# Substitutions in a minibinder against a radical SAM protein

Target, a radical SAM core domain-containing protein from Gelria sp. Kuro-4 (possibly one domain of it): MTLSGGEPLMQPSFALELLKAARSEGLHTALETSGYGSWKHLERMARYLDLVLLDIKHMDSTEHQLLTGKGNEVVLENARRLAEVGLEVVLRLPVIPTMNDSKENLTALGAFAQSLGIKRIDILPFHQLGESKYARLGKRYRLKGKAALEKKQVLPAKQLLSNFVPEVTIGGA

Starting binder, 72 residues: MDTILRLELFPGMVVSMTERSFERIARRLLRKYRRKIKAGDFTPEDLDNLRNVERMLDQFRRLVRQRRRRRR

A model of the two together, with the target as the first chain:
Amino acid sequence: MTLSGGEPLMQPSFALELLKAARSEGLHTALETSGYGSWKHLERMARYLDLVLLDIKHMDSTEHQLLTGKGNEVVLENARRLAEVGLEVVLRLPVIPTMNDSKENLTALGAFAQSLGIKRIDILPFHQLGESKYARLGKRYRLKGKAALEKKQVLPAKQLLSNFVPEVTIGGA
Amino acid sequence: MDTILRLELFPGMVVSMTERSFERIARRLLRKYRRKIKAGDFTPEDLDNLRNVERMLDQFRRLVRQRRRRRR
Repeated sequence: MTLSGGEPLMQPSFALELLKAARSEGLHTALETSGYGSWKHLERMARYLDLVLLDIKHMDSTEHQLLTGKGNEVVLENARRLAEVGLEVVLRLPVIPTMNDSKENLTALGAFAQSLGIKRIDILPFHQLGESKYARLGKRYRLKGKAALEKKQVLPAKQLLSNFVPEVTIGGA
Repeated sequence: MDTILRLELFPGMVVSMTERSFERIARRLLRKYRRKIKAGDFTPEDLDNLRNVERMLDQFRRLVRQRRRRRR
């Protein structure tokens, strides 16, 4: 069972009840999250999780604020704490062309993952299926040509991030 | 055979699992909350969670009916 969508941490009580029920039925459990939320909620959920897929849109807090409306401090601290309790954490980079695909950001993301012992980073090409999540950014940054990125266009990011962690995927595969 | 269903329960939560697993989880939770209500042992949070389980089950049933209609 995977909890995902916008943000499951906005429904913490029901998310926890679903995770408990899924564990009781012997299912593998995963949470896809921005990581923006209470550590108390994440800590309780972690007891019933096998995997967390954590979105980090930018390693610079000011740029993260511009992309999401929020700084990254809570997200990064929650990533650290999830790794410390021994939960499997996969970092995800939803690529937004020109906004979070700089060499500086990719290097910072890779170094952060490596410092926590995280083994995998997923690169998510900009994709029209997620357009509602990025519509705010498209207006603000005037993203022309909202076409999905092909896998070839993110290969340089994969090569760079492979210097920091043993597994880097495109599309979460 | 085991098709993974994606159900948007709220603006902001999607649950992904097999059809069989979905039915088992929803029934388990309904039994839990129905017992708590019958015993008078429930909270406002339990009522909210029960409403969410009922919403989830309704969306599941609609999705299954839509898939069966498209196979005809």

The site combined a target strand (Met1 to Ser4), the following loop, and a helical face bearing Phe14, Glu17, Leu18, Ala21 and Glu25. The binder's second strand paired with the target strand, while its two helices lay across the helical face. Every structure and outcome here came from computation, and no binding was measured. Each round modified the reference, the best design up to that point.

## Round 1: N52S

Binder Asn52, in helix 2, rested against target Phe14. Replacing it with serine was predicted to leave the stability of the complex about the same, and the reference was kept. Serine still reached the ring, although binder Tyr33 lost its hydrogen bond to target Glu17. The amide at position 52 appeared dispensable.

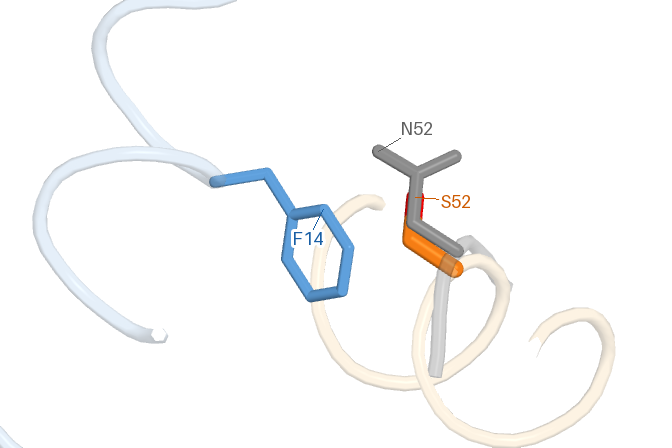
N52S beside target Phe14, with the old side chain gray, the new one orange and target residues blue. Only one of the repeated predictions is pictured each time, with dashes for its possible hydrogen bonds; a bond that most other predictions lack is treated as absent in the text.

## Round 2: V14M, S21F, R24Y and N52V

Binder Val14 lay against target Ser4 and Gly5, Ser21 against target Leu27, and Asn52 against target Phe14. Binder Arg24 formed a salt bridge with target Glu25.

Together, the substitutions were predicted to destabilize the complex and were dropped. Each new residue kept the old partners, but tyrosine offered the glutamate a neutral hydrogen bond in place of a charge pair. That may have contributed, though no substitution was isolated.

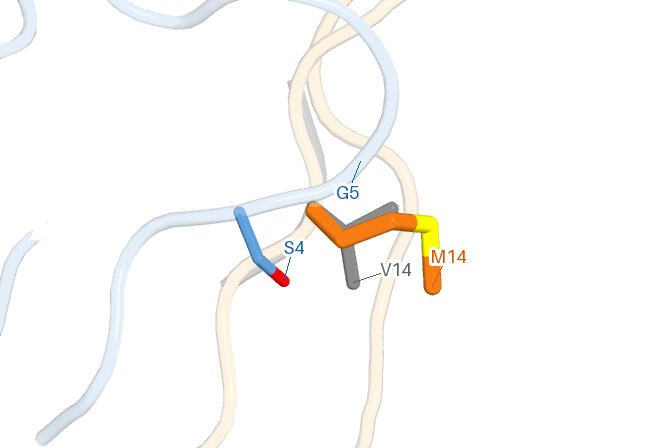
V14M beside target Ser4 and Gly5.

## Round 3: R24Y, I25S and N49F

Binder Arg24 paired with target Glu25, and Ile25 covered target Ala21 and Ala22. In helix 2, Asn49 hydrogen-bonded to target Ser13 and touched Phe14.

This combination was predicted to destabilize the complex severely and was discarded. No reliable bound arrangement emerged, so new contacts could not be assigned. Removing a charge, a nonpolar contact and a hydrogen bond together may have left too little to position the helices.

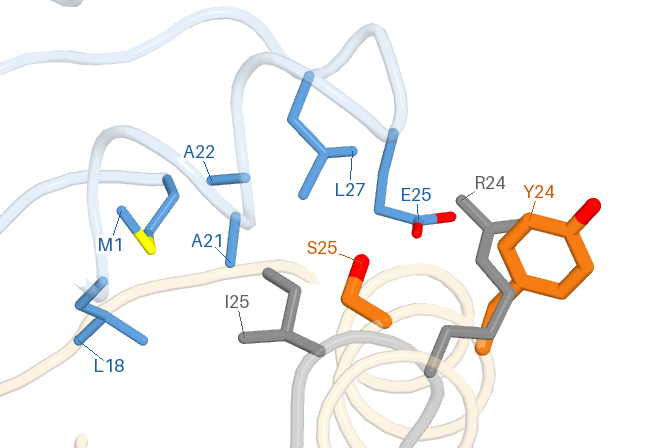
I25S and R24Y with target Met1, Leu18, Ala21, Ala22, Glu25 and Leu27.

## Round 4: F10R, M13L and I25V

Binder Phe10, in a loop, touched target Gln11 and Phe14. Met13, on strand 2, met target Gln11 and Ala15, while Ile25 covered the target's Ala21 and Ala22.

Predicted stability hardly moved, so the reference stood. Arginine hydrogen-bonded to target Gln11 but gave up Phe14, leucine reached target Pro8, Gln11 and Phe14, and valine retained both alanines. Gains and losses may have cancelled.

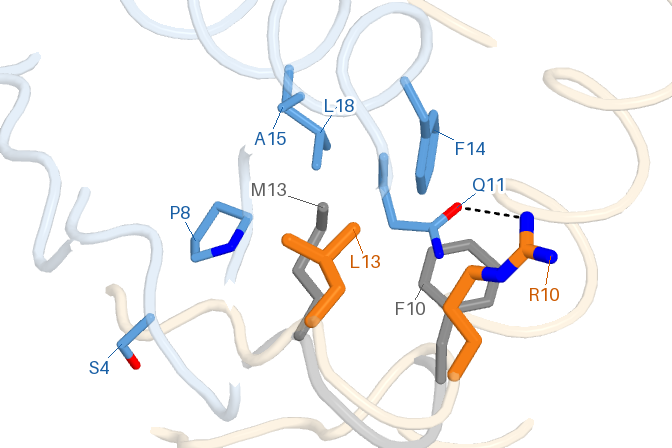
M13L and F10R with target Ser4, Pro8, Gln11, Phe14, Ala15 and Leu18.

## Round 5: R24K

Binder Arg24 both leaned against target Glu25 and paired with its charge. Lysine was predicted neither to stabilize nor to destabilize the complex appreciably, and was not adopted. It touched the glutamate without forming the salt bridge, suggesting that this bridge was not essential, at least while a positive side chain remained.

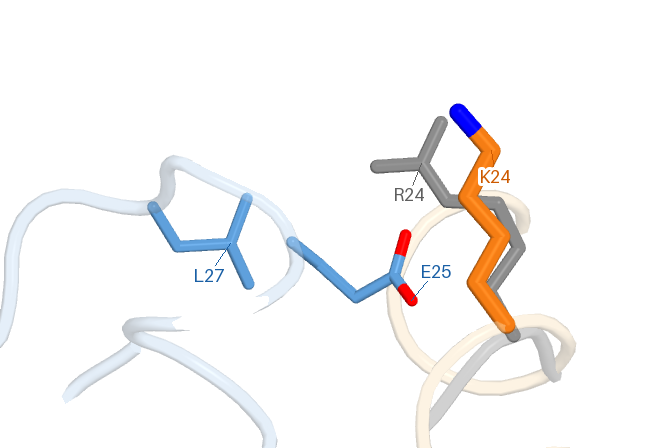
R24K near target Glu25 and Leu27.

## Round 6: S16T, R55E and M56L

Binder Ser16 made a backbone hydrogen bond with target Thr2. In helix 2, Arg55 had no lasting partner on the target, and Met56 touched target Leu18.

The set was predicted to stabilize the complex and became the reference. Threonine kept the backbone bond, glutamate stayed clear of the target, and leucine settled against target Phe14, which binder Phe10 no longer touched. Threonine's preference for strands or leucine's fit against the ring could have helped, but their effects were not separated.

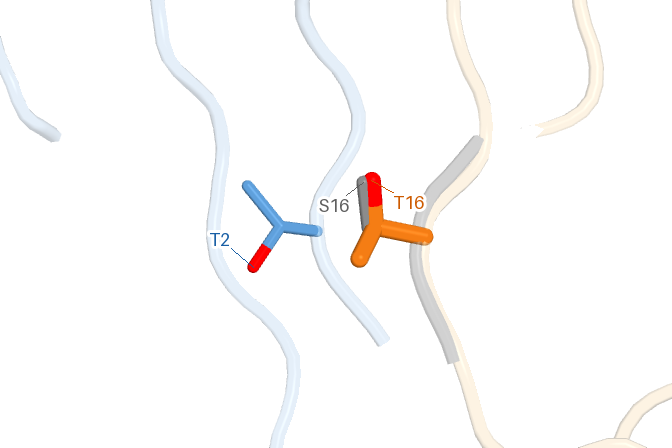
S16T beside target Thr2.

## Round 7: I25V

In the new reference, binder Ile25 contacted target Ala21, Ala22 and Leu27. On its own, valine was predicted to stabilize the complex, and it was carried forward. It kept both alanines and no longer reached the leucine.

A side chain shorter by one carbon may have let the helices sit together more comfortably while remaining nonpolar. The same substitution had been part of the neutral set in round 4, so its benefit may have been masked there or depended on its neighbors.

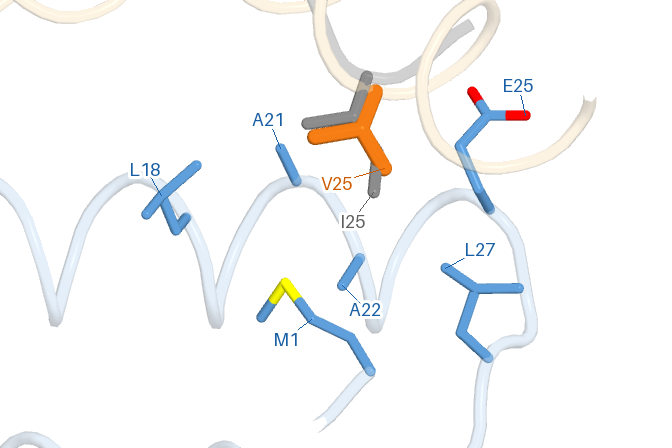
I25V with target Met1, Leu18, Ala21, Ala22, Glu25 and Leu27.

## Round 8: Y33E

Binder Tyr33, in helix 1, now only grazed target Glu17. Glutamate here was predicted to destabilize the complex and was rejected. It placed one negative charge close to another, making repulsion the likely cause. Farther away, binder Gly12 lost its backbone hydrogen bond to target Gly6. Even a marginal position evidently had to suit the local charge.

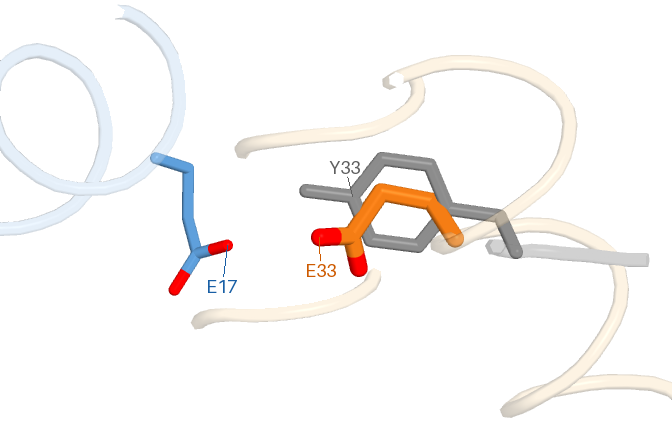
Y33E beside target Glu17.

## Round 9: L9M, V15L, S21I and V53S

Binder Leu9 and Val53 both pressed against target Phe14. On strand 2, Val15 touched target Met1 and Leu3, and in helix 1, Ser21 met target Leu27.

A large predicted destabilization followed, leaving the reference unchanged. Methionine and isoleucine kept the old partners, while leucine exchanged target Met1 for Leu18. Serine scarcely reached target Phe14, and binder Met13 and Asn49 lost that ring too. Poorer burial of the ring was a plausible cause, though the blame could not be apportioned.

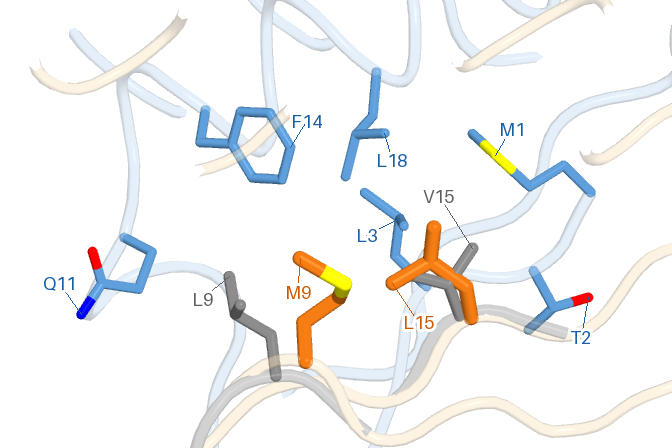
V15L and L9M with target Met1, Thr2, Leu3, Gln11, Phe14 and Leu18.

## Round 10: P11S, M13L, M17A and R72Q

Binder Pro11 made a backbone hydrogen bond to target Gln11. Met13 touched target Leu3, Pro8, Phe14 and Ala15, and Met17 touched target Met1. The binder's terminal Arg72 made no persistent contact.

These substitutions were predicted to stabilize the complex, and all entered the reference. Serine lay against target Gln11, leucine kept Pro8 and Phe14, alanine still met Met1, and glutamine remained free. The contacts, which became fewer, did not explain the gain. Replacing flexible methionines might have reduced the cost of ordering the interface.

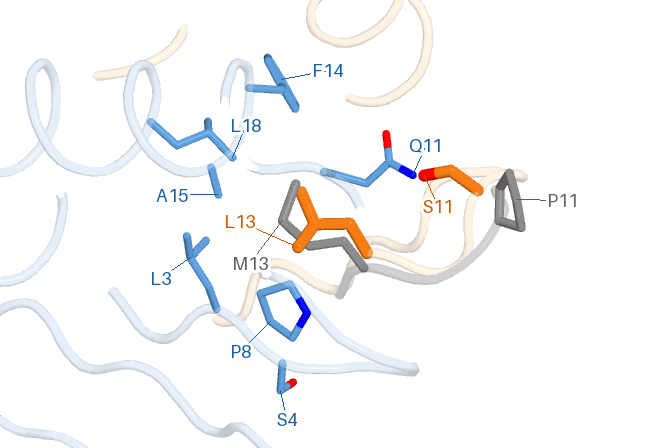
M13L and P11S with target Leu3, Ser4, Pro8, Gln11, Phe14, Ala15 and Leu18.

## Round 11: S11H, R28Q and L56I

Binder Ser11 touched target Gln11, and Leu56 touched target Phe14. Binder Arg28 stretched along target Ala21, Ser24 and Glu25, forming a salt bridge with the last.

The variant was predicted to destabilize the complex and was set aside. Histidine and isoleucine preserved the old contacts, while glutamine hydrogen-bonded to target Ser24 and Glu25. Those neutral bonds may have been a poor exchange for the charge pair, although the other substitutions could also have mattered.

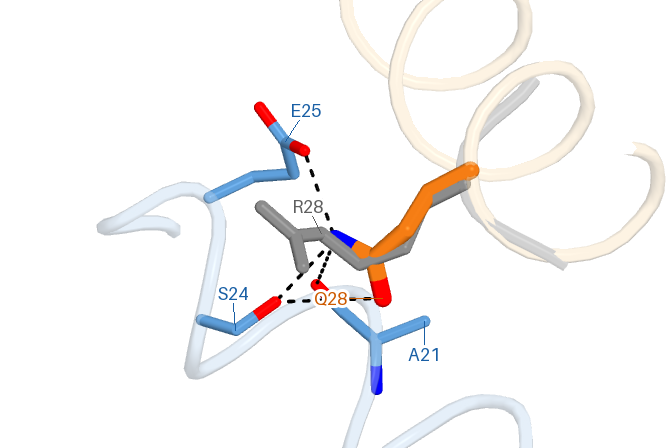
R28Q with target Ala21, Ser24 and Glu25.

## Round 12: T16Y

Binder Thr16 paired with target Thr2 through its backbone. With tyrosine, predicted stability was essentially unchanged, and threonine stayed. The ring added contacts with target Thr2 and Ser4, while binder Ala17 lost target Met1. Serine, threonine and tyrosine all supported the backbone bond, which probably mattered more than side-chain size.

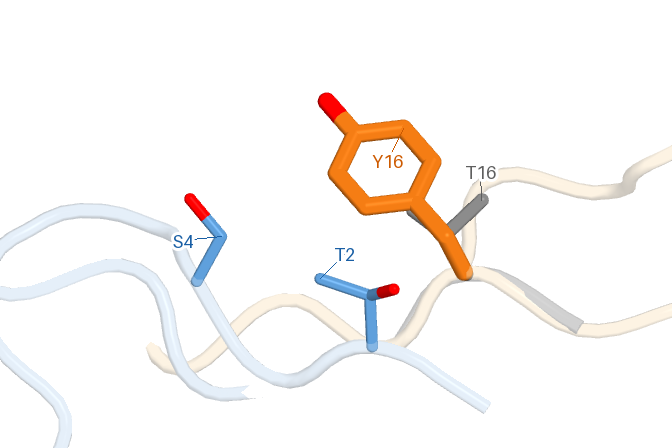
T16Y beside target Thr2 and Ser4.

## Round 13: L13P, R24G, R28K and L29E

Binder Leu13 touched target Pro8 and Phe14, Arg24 and Arg28 both paired with target Glu25, and Leu29 lay against target Glu17 and Ala21.

The prediction was a severe destabilization, and the set was abandoned. The model could not place the binder with confidence. Several causes were possible: proline distorts strands, glycine weakens helices, and glutamate at position 29 would have faced the target's acidic Glu17.

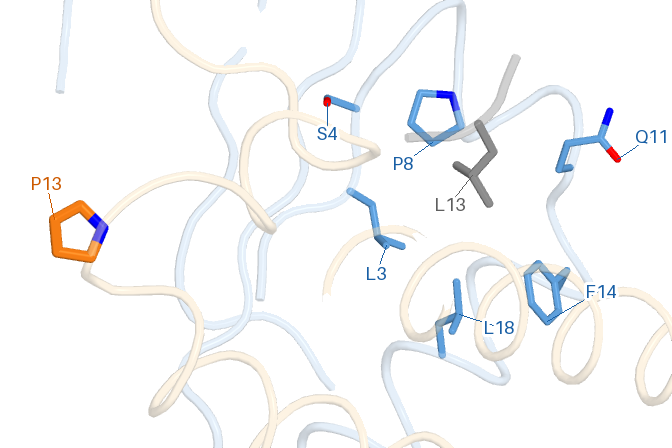
L13P laid onto the earlier design's pose, with target Leu3, Ser4, Pro8, Gln11, Phe14 and Leu18.

## Round 14: R24H, R28S and V53W

Binder Arg24 and Arg28 formed salt bridges with target Glu25, and Val53 rested against target Phe14. Changing them together was predicted to destabilize the complex, so the reference remained.

Histidine and serine still touched the glutamate, and serine hydrogen-bonded to target Ser24, but neither supplied a salt bridge. Tryptophan reached both Phe14 and Leu18 on the target. Either the added nonpolar contact failed to offset the lost charges, it seemed, or the bulky ring carried its own cost.

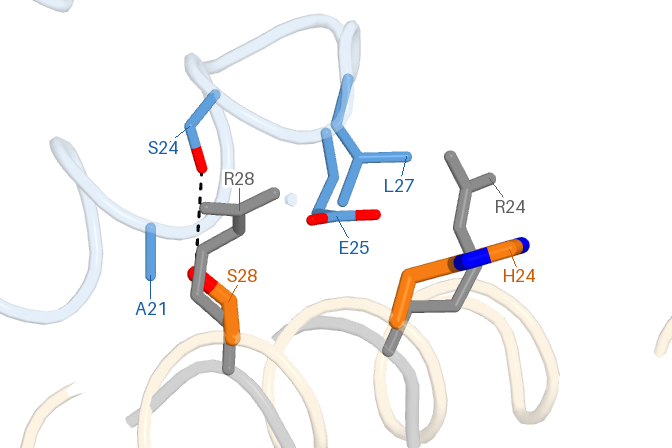
R28S and R24H with target Ala21, Ser24, Glu25 and Leu27.

## Round 15: R28N, L29A, K32V and E45L

Binder Arg28 paired with target Glu25, and Lys32 with target Glu17. Between them, Leu29 covered target Glu17 and Ala21. In helix 2, Glu45 hydrogen-bonded to target Ser13.

This set was predicted to destabilize the complex greatly and was not retained. Asparagine hydrogen-bonded to target Ser24 and Glu25, alanine and valine only brushed the target, and leucine met target Ser13 without a hydrogen bond. The combined loss of charge pairing and close packing probably loosened helix 1.

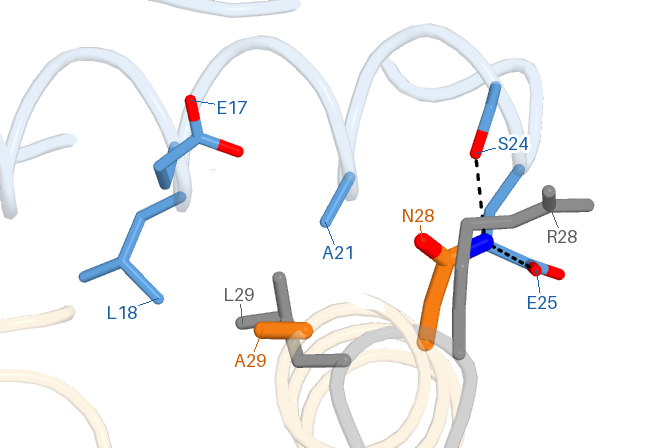
R28N and L29A with target Glu17, Leu18, Ala21, Ser24 and Glu25.

## Round 16: S11D, A17K and K32R

Binder Ser11 touched target Gln11, Ala17 touched target Met1, and Lys32 paired with target Glu17. The substitutions were predicted to destabilize the complex sharply and were discarded.

Aspartate hydrogen-bonded to target Gln11, lysine reached target Met1 and Leu27, and arginine preserved the salt bridge. Elsewhere, binder Asn49 lost its hydrogen bond to target Ser13. These modest changes did not account for so large an effect.

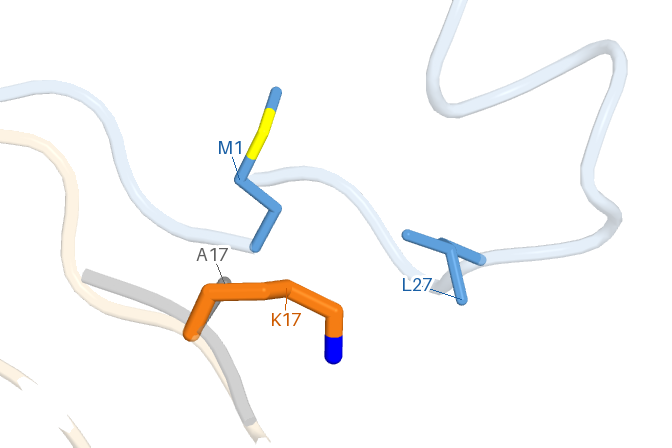
A17K beside target Met1 and Leu27.

## Round 17: A17E

Binder Ala17, on strand 2, lay against target Met1. Glutamate left the predicted stability about where it was and was not carried forward. It hydrogen-bonded to the backbone of target Met1 and also touched Leu27. The cost of partly burying a charge may have offset these additions.

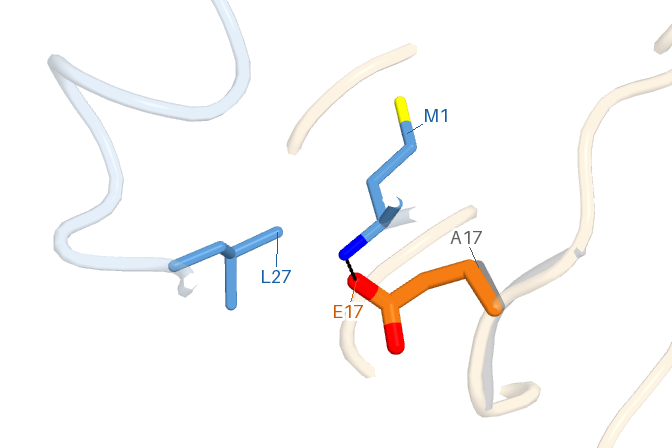
A17E beside target Met1 and Leu27.

## The final design

The best design came from round 10 and carried P11S, M13L, S16T, M17A, I25V, R55E, M56L and R72Q. Its interface was modelled confidently, and its complex was predicted to be far more stable than the starting one.

Final binder: MDTILRLELFSGLVVTATERSFERVARRLLRKYRRKIKAGDFTPEDLDNLRNVEELLDQFRRLVRQRRRRRQ

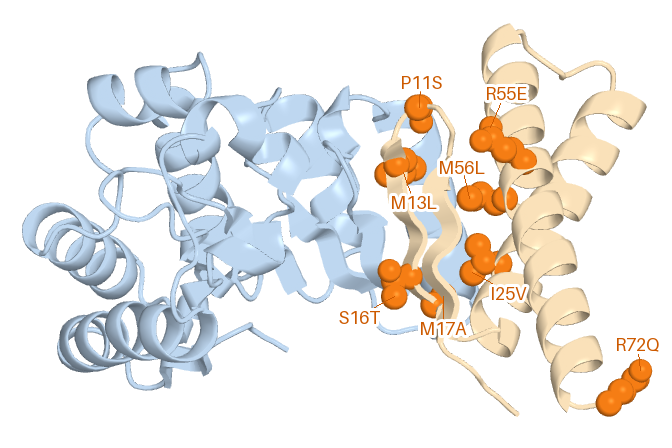
The whole final complex, with the target pale blue, the binder pale orange and side chains that differ from the start as orange spheres.

## What the target wants

The predictions favored a regular binder strand, with positions 12, 14 and 16 bonding through the backbone to target Gly6, Ser4 and Thr2. Positions 16 and 17 accepted varied side chains, but extra contacts there brought no predicted gain. Around target Phe14, the favored design placed aliphatic residues at binder positions 9, 13, 53 and 56, while Glu45 and Asn49 hydrogen-bonded to target Ser13.

In binder helix 1, the predictions favored a compact valine at 25 over target Ala21 and Ala22, with leucine at 29 alongside. Positive residues at 24 and 28 faced target Glu25, and lysine at 32 faced target Glu17. Lysine could stand in at 24, whereas every set replacing Arg28 was predicted to destabilize the complex, though none tested it alone.

The clearest thing to avoid was a negative charge near target Glu17, as at binder position 33. Combined substitutions also argued, less directly, against proline in the paired strand, serine at 25 or 53, and removal of the positive charges facing the target's glutamates.